# A minibinder against a bacterial DsrE family protein

The starting design was a 76-residue, three-helix minibinder set against a bacterial DsrE family protein.

Target: MPQFDRRAFLGTMALAGAAPIAATSAHAAVQSLQLADIKKEADTACVYHVDYGDHARFAQTLNNINNHYASYGADPFALQIVMVAHAGGIKFFLDNLNGTMWEKETLDPTLNEKIAALAKNGLKVYLCAYTFERNHVPKEKARDEAFIAFVPSGIATAGALQGKGFGYLKVG

Starting design: QEYYSYDEVDEALRDMYDHMSALRRRTGDEEVFREARRLFKRVFRRMRRHGASGEVSIDDIMSDDDLRLLARLLSQ

Here is the predicted structure of the unmutated complex.
């Protein structure tokens, strides 16, 4: 076997994971995806449908997703979870609510930490672009996170993913 | 034997999987992606089995054949 520097291995894995993404994206804004861009990549795949703005229900949704990952040993190749958010569900993914129909509400910042922890398990969040347009919410208000992307229509995406082998779940 | 942080290797594996998924979307190369998925699936499962101490050794999670395959896939 040719000599292998194990320190270089970790660096090689990190560079390979980062470099092509940096070359193809400005990373200045949340990416937009089409339905064809979303594929089943694990043995089991599920879509969680979030169209509600109630903080307690959303927190319960995050807890259920956490337990769901734990039941599969937090293995991203055994379980793939995506969330589709539209209607009132988009507010949990905004930097702030100023200038929106929710501007008098207060976002619970502890939910952001829970979402980030789920993203480490592979959670992807798809925001309905049509909801932003209809409610006059600038897309720039969406949190700039790698695990968040826009889809043209949330409900159409949730429906079509079932045809791609995603199981449908709505908490509550 | 050299040991790495479990969390660092786990994050690197997930980043690489996201990279291969993005490459699949751009190129449409399903065969390369299937090979990548099988490799990362094997490595990830071994890592969870061997990482109880919070550290992992590359020798425990990747065979010489796995390392050669990884190098080939990264050259795509």
């Amino acid at each position: 076997m040719p000599q292998f520097d194990r320190r270089a291995f970790l660096g090689t894995m990190a560079l390979a994971g980062a470099a092509p993404i940096a070359a193809t994206s400005a990373h200045a804004a949340v990416q937009s995806l089409q339905l064809a861009d979303i594929k089943k990549e694990a043995d089991t795949a599920c879509v969680y449908h979030v169209d509600y703005g109630d903080h307690a229900r959303f927190a319960q949704t995050l807890n259920n997703i956490n337990n769901h990952y734990a039941s599969y040993g937090a293995d991203p190749f055994a379980l793939q979870i995506v969330m589709v958010a539209h209607a009132g569900g988009i507010k949990f993914f905004l930097d702030n609510l100023n200038g929106t129909m929710w501007e008098k509400e207060t976002l619970d910042p502890t939910l952001n930490e829970k979402i980030a922890a789920l993203a480490k398990n592979g959670l992807k969040v798809y925001l309905c672009a049509y909801t932003f347009e209809r409610n006059h919410v600038p897309k720039e208000k969406a949190r700039d996170e790698a695990f968040i992307a826009f889809v043209p229509s949330g409900i159409a995406t949730a429906g079509a993913l079932q045809g791609k082998g995603f199981g449908y779940l709505k908490v509550g | 034997q050299e040991y790495y942080s479990y969390d660092e290797v786990d994050e690197a594996l997930r980043d690489m999987y996201d990279h291969m998924s993005a490459l699949r979307r751009r190129t449409g190369d399903e065969e390369v992606f299937r090979e990548a998925r099988r490799l990362f699936k094997r490595v990830f499962r071994r890592m969870r089995r061997h990482g109880a101490s919070g550290e992992v050794s590359i020798d425990d999670i990747m065979s010489d054949d796995d390392l050669r395959l990884l190098a080939r896939l990264l050259s795509q």

Binder helices 1 and 2 met the target loop carrying Pro76 and Phe77, flanked by salt bridges to target Lys39, Glu41, Asp43, Asp75 and Lys124. Helix 3 and the binder's loops lay against the target's N-terminal region, around Arg6 and Phe9. All structures and binding effects here were computed, not measured, and may be mistaken. Each mutant was made from the best design so far, called the template.

1. Glu8Lys, Arg25Glu, Glu30Tyr and Leu67Val came together. Binder Glu8 had no steady partner, while Arg25 touched target Asp37, Glu30 paired with target Lys39, and Leu67 rested on target Phe9. The set was a predicted setback for binding and was dropped. No reliable pose emerged; lost charge pairing or the shorter valine may have contributed.

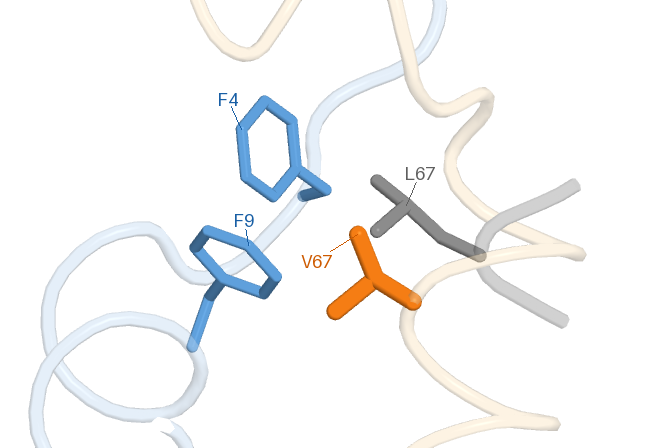
Leu67Val near target Phe4 and Phe9, with the old side chain gray, the new one orange and target residues blue. Throughout, dashed lines are the polar contacts of just the one model drawn; only those that persist from model to model count as bonds in the text.

2. Glu55Tyr replaced a loop residue with no stable target contact. The mutant was expected to bind about as well as the template, which stayed. Its pose was uncertain, leaving the tyrosine's role unknown.

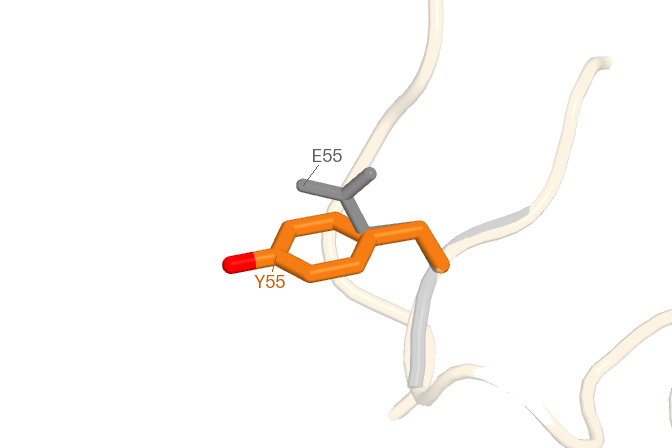
Glu55Tyr laid onto the earlier design's pose, with no target residue close enough to draw.

3. Asp18Phe replaced a helix 1 residue salt-bridged to target Lys124. Predicted binding rose, and the mutant became the template. The ring lay against target Pro76, Asn121 and Gly122, and the pose shifted, bringing binder Ile58 onto target Leu10 and binder Leu67 onto target Arg6. In this background, added packing apparently outweighed the lost charge pair.

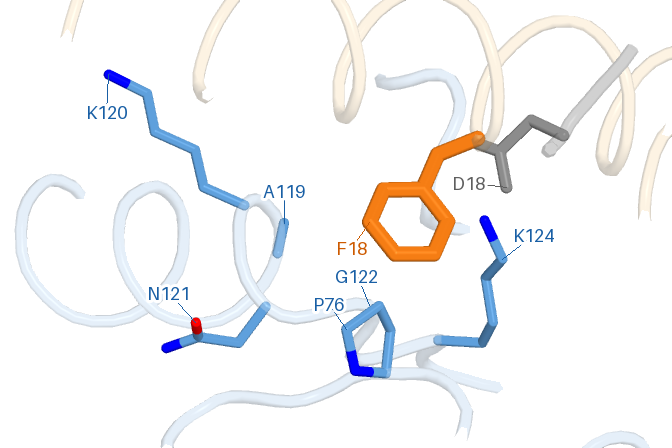
Asp18Phe with target Pro76, Asn121, Gly122 and Lys124.

4. Glu2Lys, Tyr4Arg, Arg45Lys and Met62Gly were combined. Binder Glu2 paired with target Arg7, which binder Tyr4 grazed; binder Arg45 paired with target Asp75, and the binder's Met62 backbone hydrogen-bonded to target Arg6. Modelled affinity was lower, so the template stayed. The binder shifted and all four positions lost contact, although its Arg48 gained a hydrogen bond to the target's Ala74 backbone. Positive charges near target Arg7 were one plausible cost.

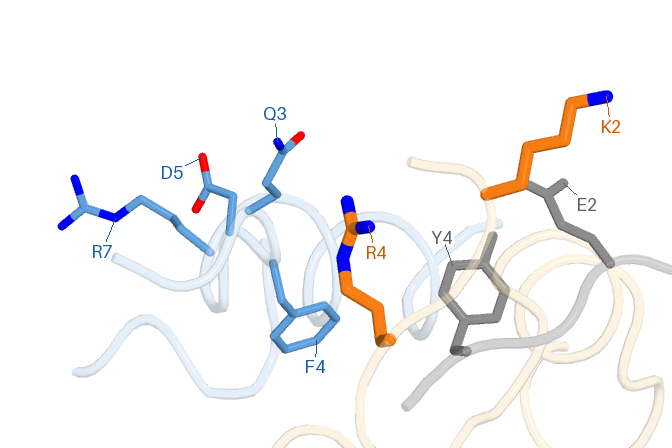
Tyr4Arg and Glu2Lys with target Gln3, Phe4, Asp5 and Arg7.

5. Arg68Glu reversed a helix 3 charge that had no steady partner. The computed interface was likely equal to the template's, and the mutation was left out. Glu68 reached target Met1 and Phe4, and binder Arg25 met target Leu33. Losses elsewhere, at target Pro76, Gly73 and Phe4, perhaps cancelled these gains.

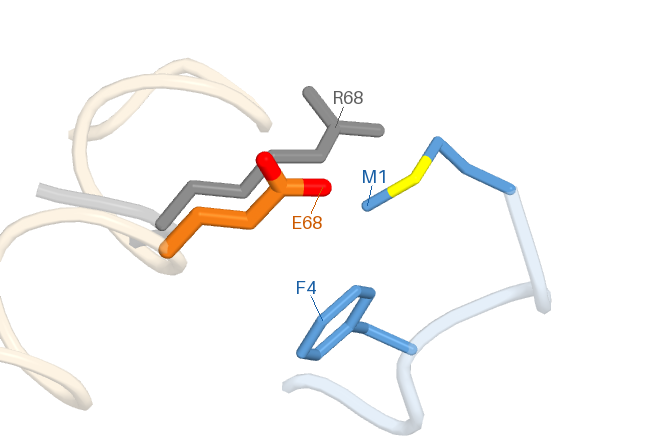
Arg68Glu with target Met1 and Phe4.

6. Phe44Tyr added a hydroxyl to the helix 2 ring lying against target Asp75, Pro76 and Phe77. The mutant was predicted to come out behind the template and was set aside. Tyrosine kept the same partners and binder Lys41 gained a salt bridge to target Asp43, so the contacts did not explain the decline.

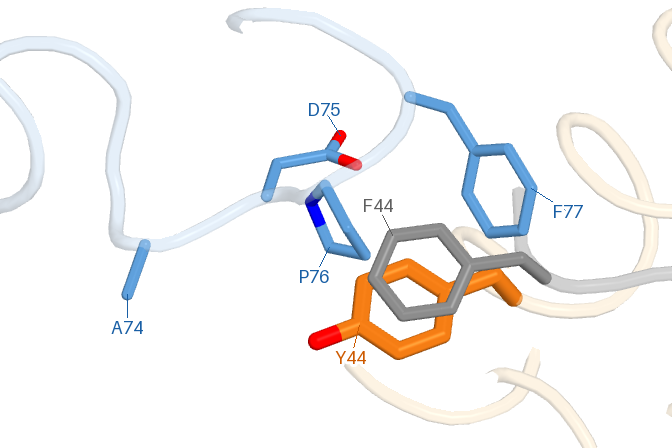
Phe44Tyr with target Ala74, Asp75, Pro76 and Phe77.

7. Leu74Glu put a charge where helix 3 touched target Phe9. It was a roughly neutral change for predicted binding and was not kept. Glu74 made no lasting contact, binder Ile58 moved from target Leu10 to Phe9, and binder Asp59 and Asp64 lost their salt bridges to target Arg6. The shifted pose may have let Ile58 stand in for the leucine.

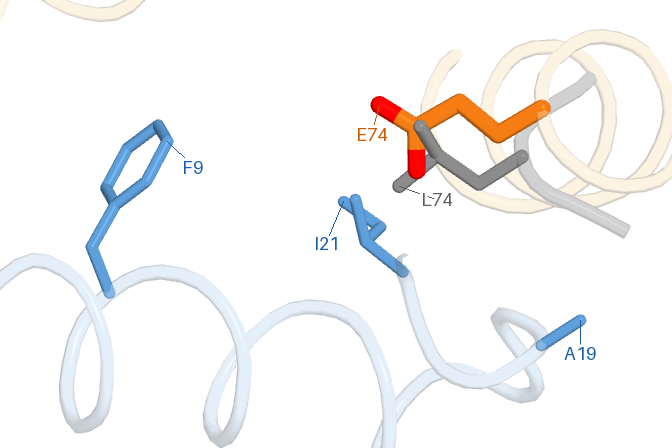
Leu74Glu with target Phe9, Ala19 and Ile21.

8. Glu2Thr, Leu23Thr, Phe40Tyr and Ser63Ile came together. Binder Glu2 paired with target Arg7, while the other three grazed target Ala22, Phe77 and Arg6, respectively. The mutant was expected to bind far less avidly than the template and was dropped. It could not be placed reliably. More polar side chains at binder positions 23 and 40 may have disturbed helix packing, but no mutation was isolated.

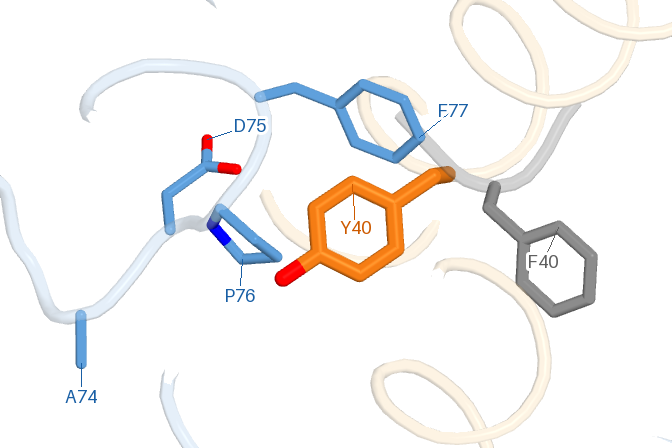
Phe40Tyr with target Ala74, Asp75, Pro76 and Phe77.

9. Ser5Pro, Leu13Ile, Phe40Leu and Phe44Tyr were combined. Binder Ser5 and Leu13 had no steady partners, Phe40 brushed target Phe77, and Phe44 lay against target Asp75, Pro76 and Phe77. Predicted binding rose, and all four entered the template. In a shifted pose, Ile13 and Leu40 both pressed against target Phe77, Tyr44 kept the old contacts, and Pro5 made none. Binder Arg14 and Tyr17 reached target Pro76, and Tyr17 hydrogen-bonded to the target's Glu41 backbone, while binder Glu11 lost its pairing with target Lys120. A closer fit around target Phe77 probably helped, with Phe44Tyr, unfavorable alone, either accommodated or outweighed.

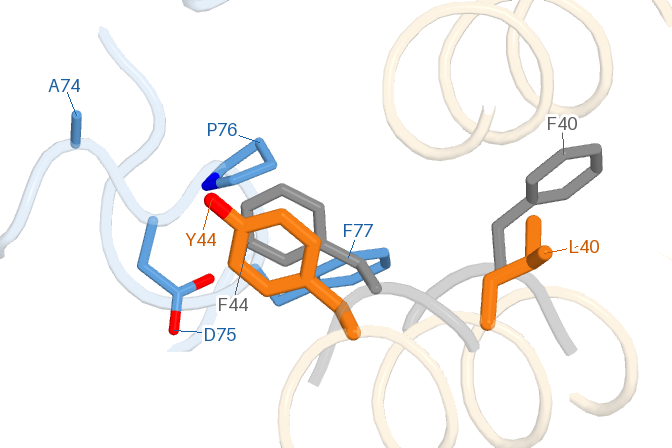
Phe44Tyr and Phe40Leu with target Ala74, Asp75, Pro76 and Phe77.

10. Asp29Ser changed a loop residue with no stable target contact. Modelled affinity was lower, and Asp29 stayed. Serine made no contact either, so the interface offered no explanation; aspartate may have steadied the turn into helix 2.

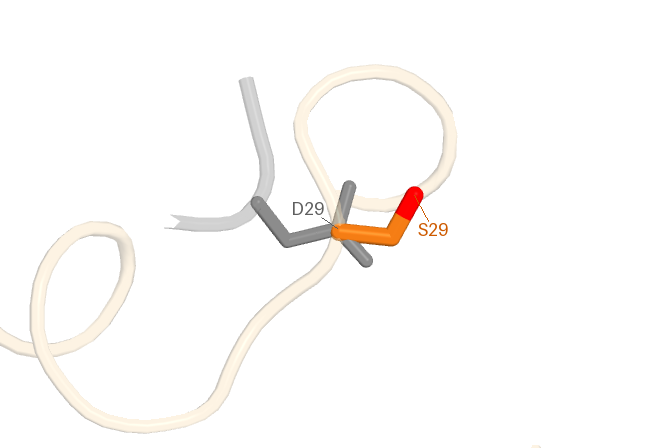
Asp29Ser, with no target residue close enough to draw.

11. Arg45Glu reversed the helix 2 charge paired with target Asp75. The computed interface was likely better than the template's, and the mutation was carried forward. Glu45 had no steady partner, while binder His19 gained contact with target Pro20. The salt bridge was apparently dispensable, but the contacts did not clearly explain the gain.

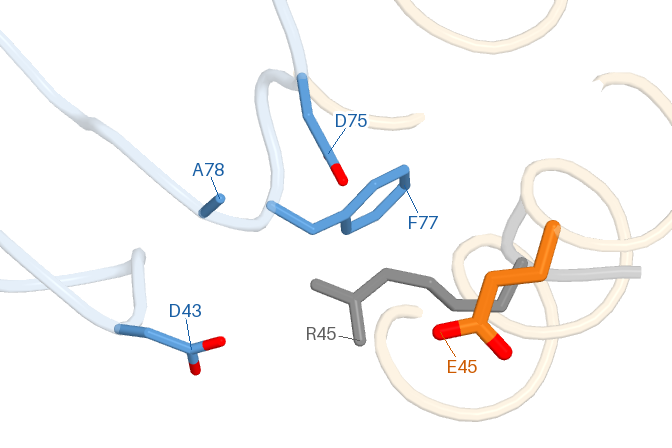
Arg45Glu with target Asp43, Asp75, Phe77 and Ala78.

12. Arg68Glu was tried on this newer template, where the arginine again lacked a stable partner. The mutant was predicted to come out about level and was not kept. Glu68 touched target Met1, a chain-end contact that probably added little.

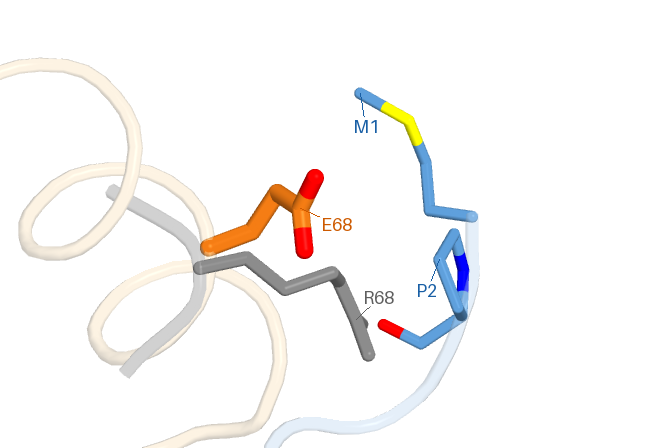
Arg68Glu with target Met1 and Pro2.

13. Phe18Asp and Glu55Tyr came as a pair. Binder Phe18 lay against target Pro76, Asn121 and Gly122, while binder Glu55 had no steady partner. The pair was a predicted improvement for binding and joined the template. Asp18 regained its salt bridge to target Lys124, and Tyr55 made no lasting contact. Binder Arg14 and Arg24 gained hydrogen bonds to the target backbone at Asn121 and Lys40, respectively, with Arg24 giving up its pairing with target Glu41. Given mutant 3, the preference at position 18 may have depended on the surrounding interface, though Tyr55 could also have contributed.

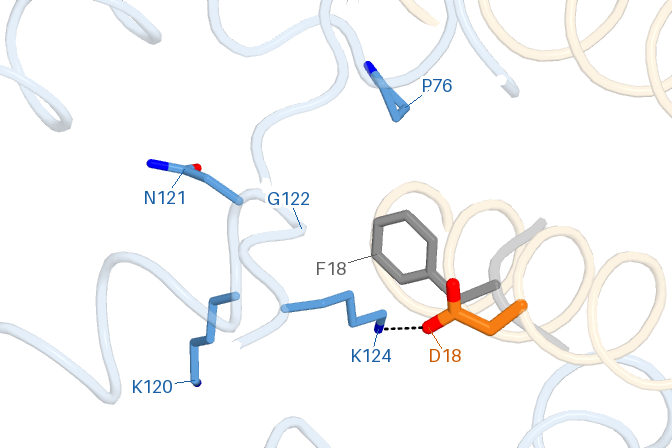
Phe18Asp with target Pro76, Asn121, Gly122 and Lys124.

14. Glu31Ala trimmed a helix 2 residue with no stable target contact. The mutant was expected to bind much as the template did, and Glu31 stayed. Alanine also found no partner, suggesting that this side chain mattered little to the interface.

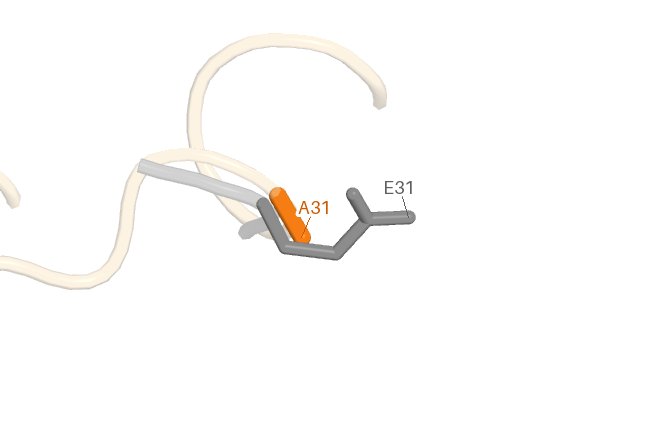
Glu31Ala, with no target residue close enough to draw.

15. Ile13Lys and Tyr44Ala altered two residues touching target Phe77, the tyrosine also covering target Asp75 and Pro76. Predicted binding fell sharply, and both were discarded. No dependable pose remained. Adding a charge beside target Phe77 while removing a large ring probably spoiled the hydrophobic patch, though the two effects could not be separated.

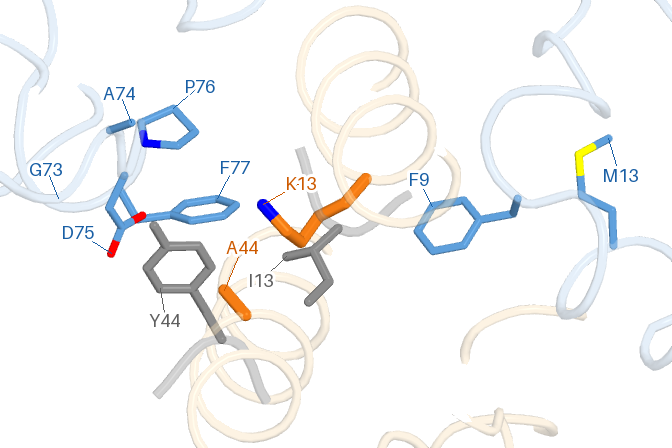
Tyr44Ala and Ile13Lys with target Phe9, Met13, Asp75, Pro76 and Phe77.

16. Val43Ala shortened a helix 2 residue with no steady target partner. Modelled affinity was higher, and the mutation was kept. Ala43 made no contact itself, but binder Met16 reached target Phe9. Binder Tyr17 traded its hydrogen bond to the target's Glu41 backbone for bonds to that residue's side chain and the target's Pro76 backbone, while binder Lys41 lost its pairing with target Asp43. The small, helix-favoring alanine may have let the helices settle differently.

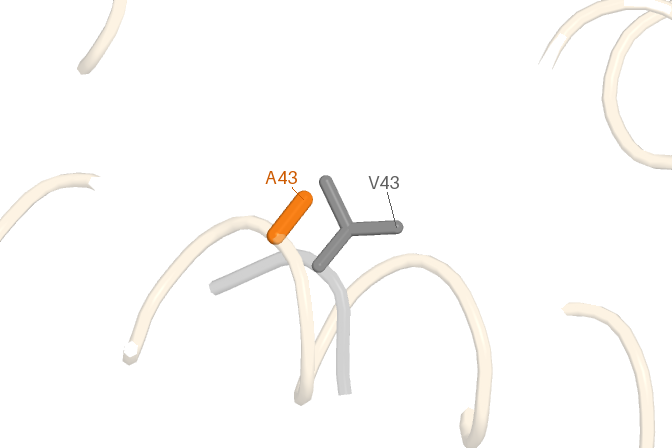
Val43Ala, with no target residue close enough to draw.

Mutant 16 was the best design overall, with a confidently modelled interface and predicted binding far better than the starting design's. It carried Ser5Pro, Leu13Ile, Phe40Leu, Val43Ala, Phe44Tyr, Arg45Glu and Glu55Tyr.

Final design: QEYYPYDEVDEAIRDMYDHMSALRRRTGDEEVFREARRLLKRAYERMRRHGASGYVSIDDIMSDDDLRLLARLLSQ

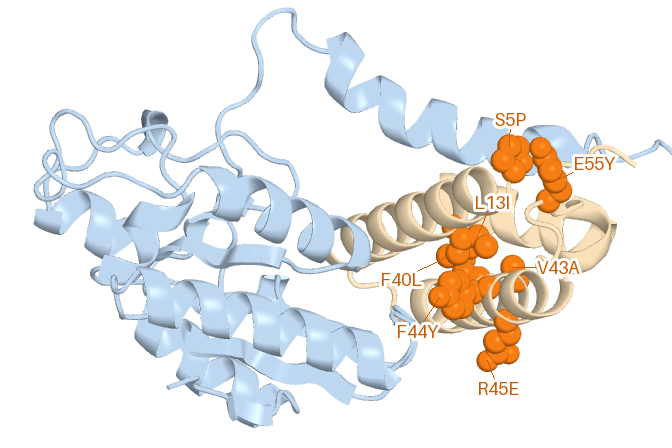
The final complex, with the target pale blue, the binder pale orange and side chains that differ from the start as orange spheres.

The predictions favored a hydrophobic cradle for target Pro76 and Phe77, with aliphatic side chains at binder positions 13 and 40 and aromatic rings at 17 and 44. A second nonpolar patch, binder Met16, Ile58, Met62 and Leu67, covered target Phe9. Around these patches, binder Arg14, Arg24, Arg37 and Arg48 hydrogen-bonded to the target backbone. Binder acids met target bases: Glu2 with Arg7, Asp18 with Lys124, Glu30 with Lys39, and Asp59 and Asp64 with Arg6. Most of these contacts were never tested singly.

Away from direct contact, the predictions preferred binder Asp29, Ala43 and Glu45, and were indifferent to the mutations tried at 31 and 68. They disfavored combinations that removed the binder's acids at 2 or 30, and most strongly those that included a more polar side chain at 13 or 40 or the loss of the ring at 44, all beside target Phe77.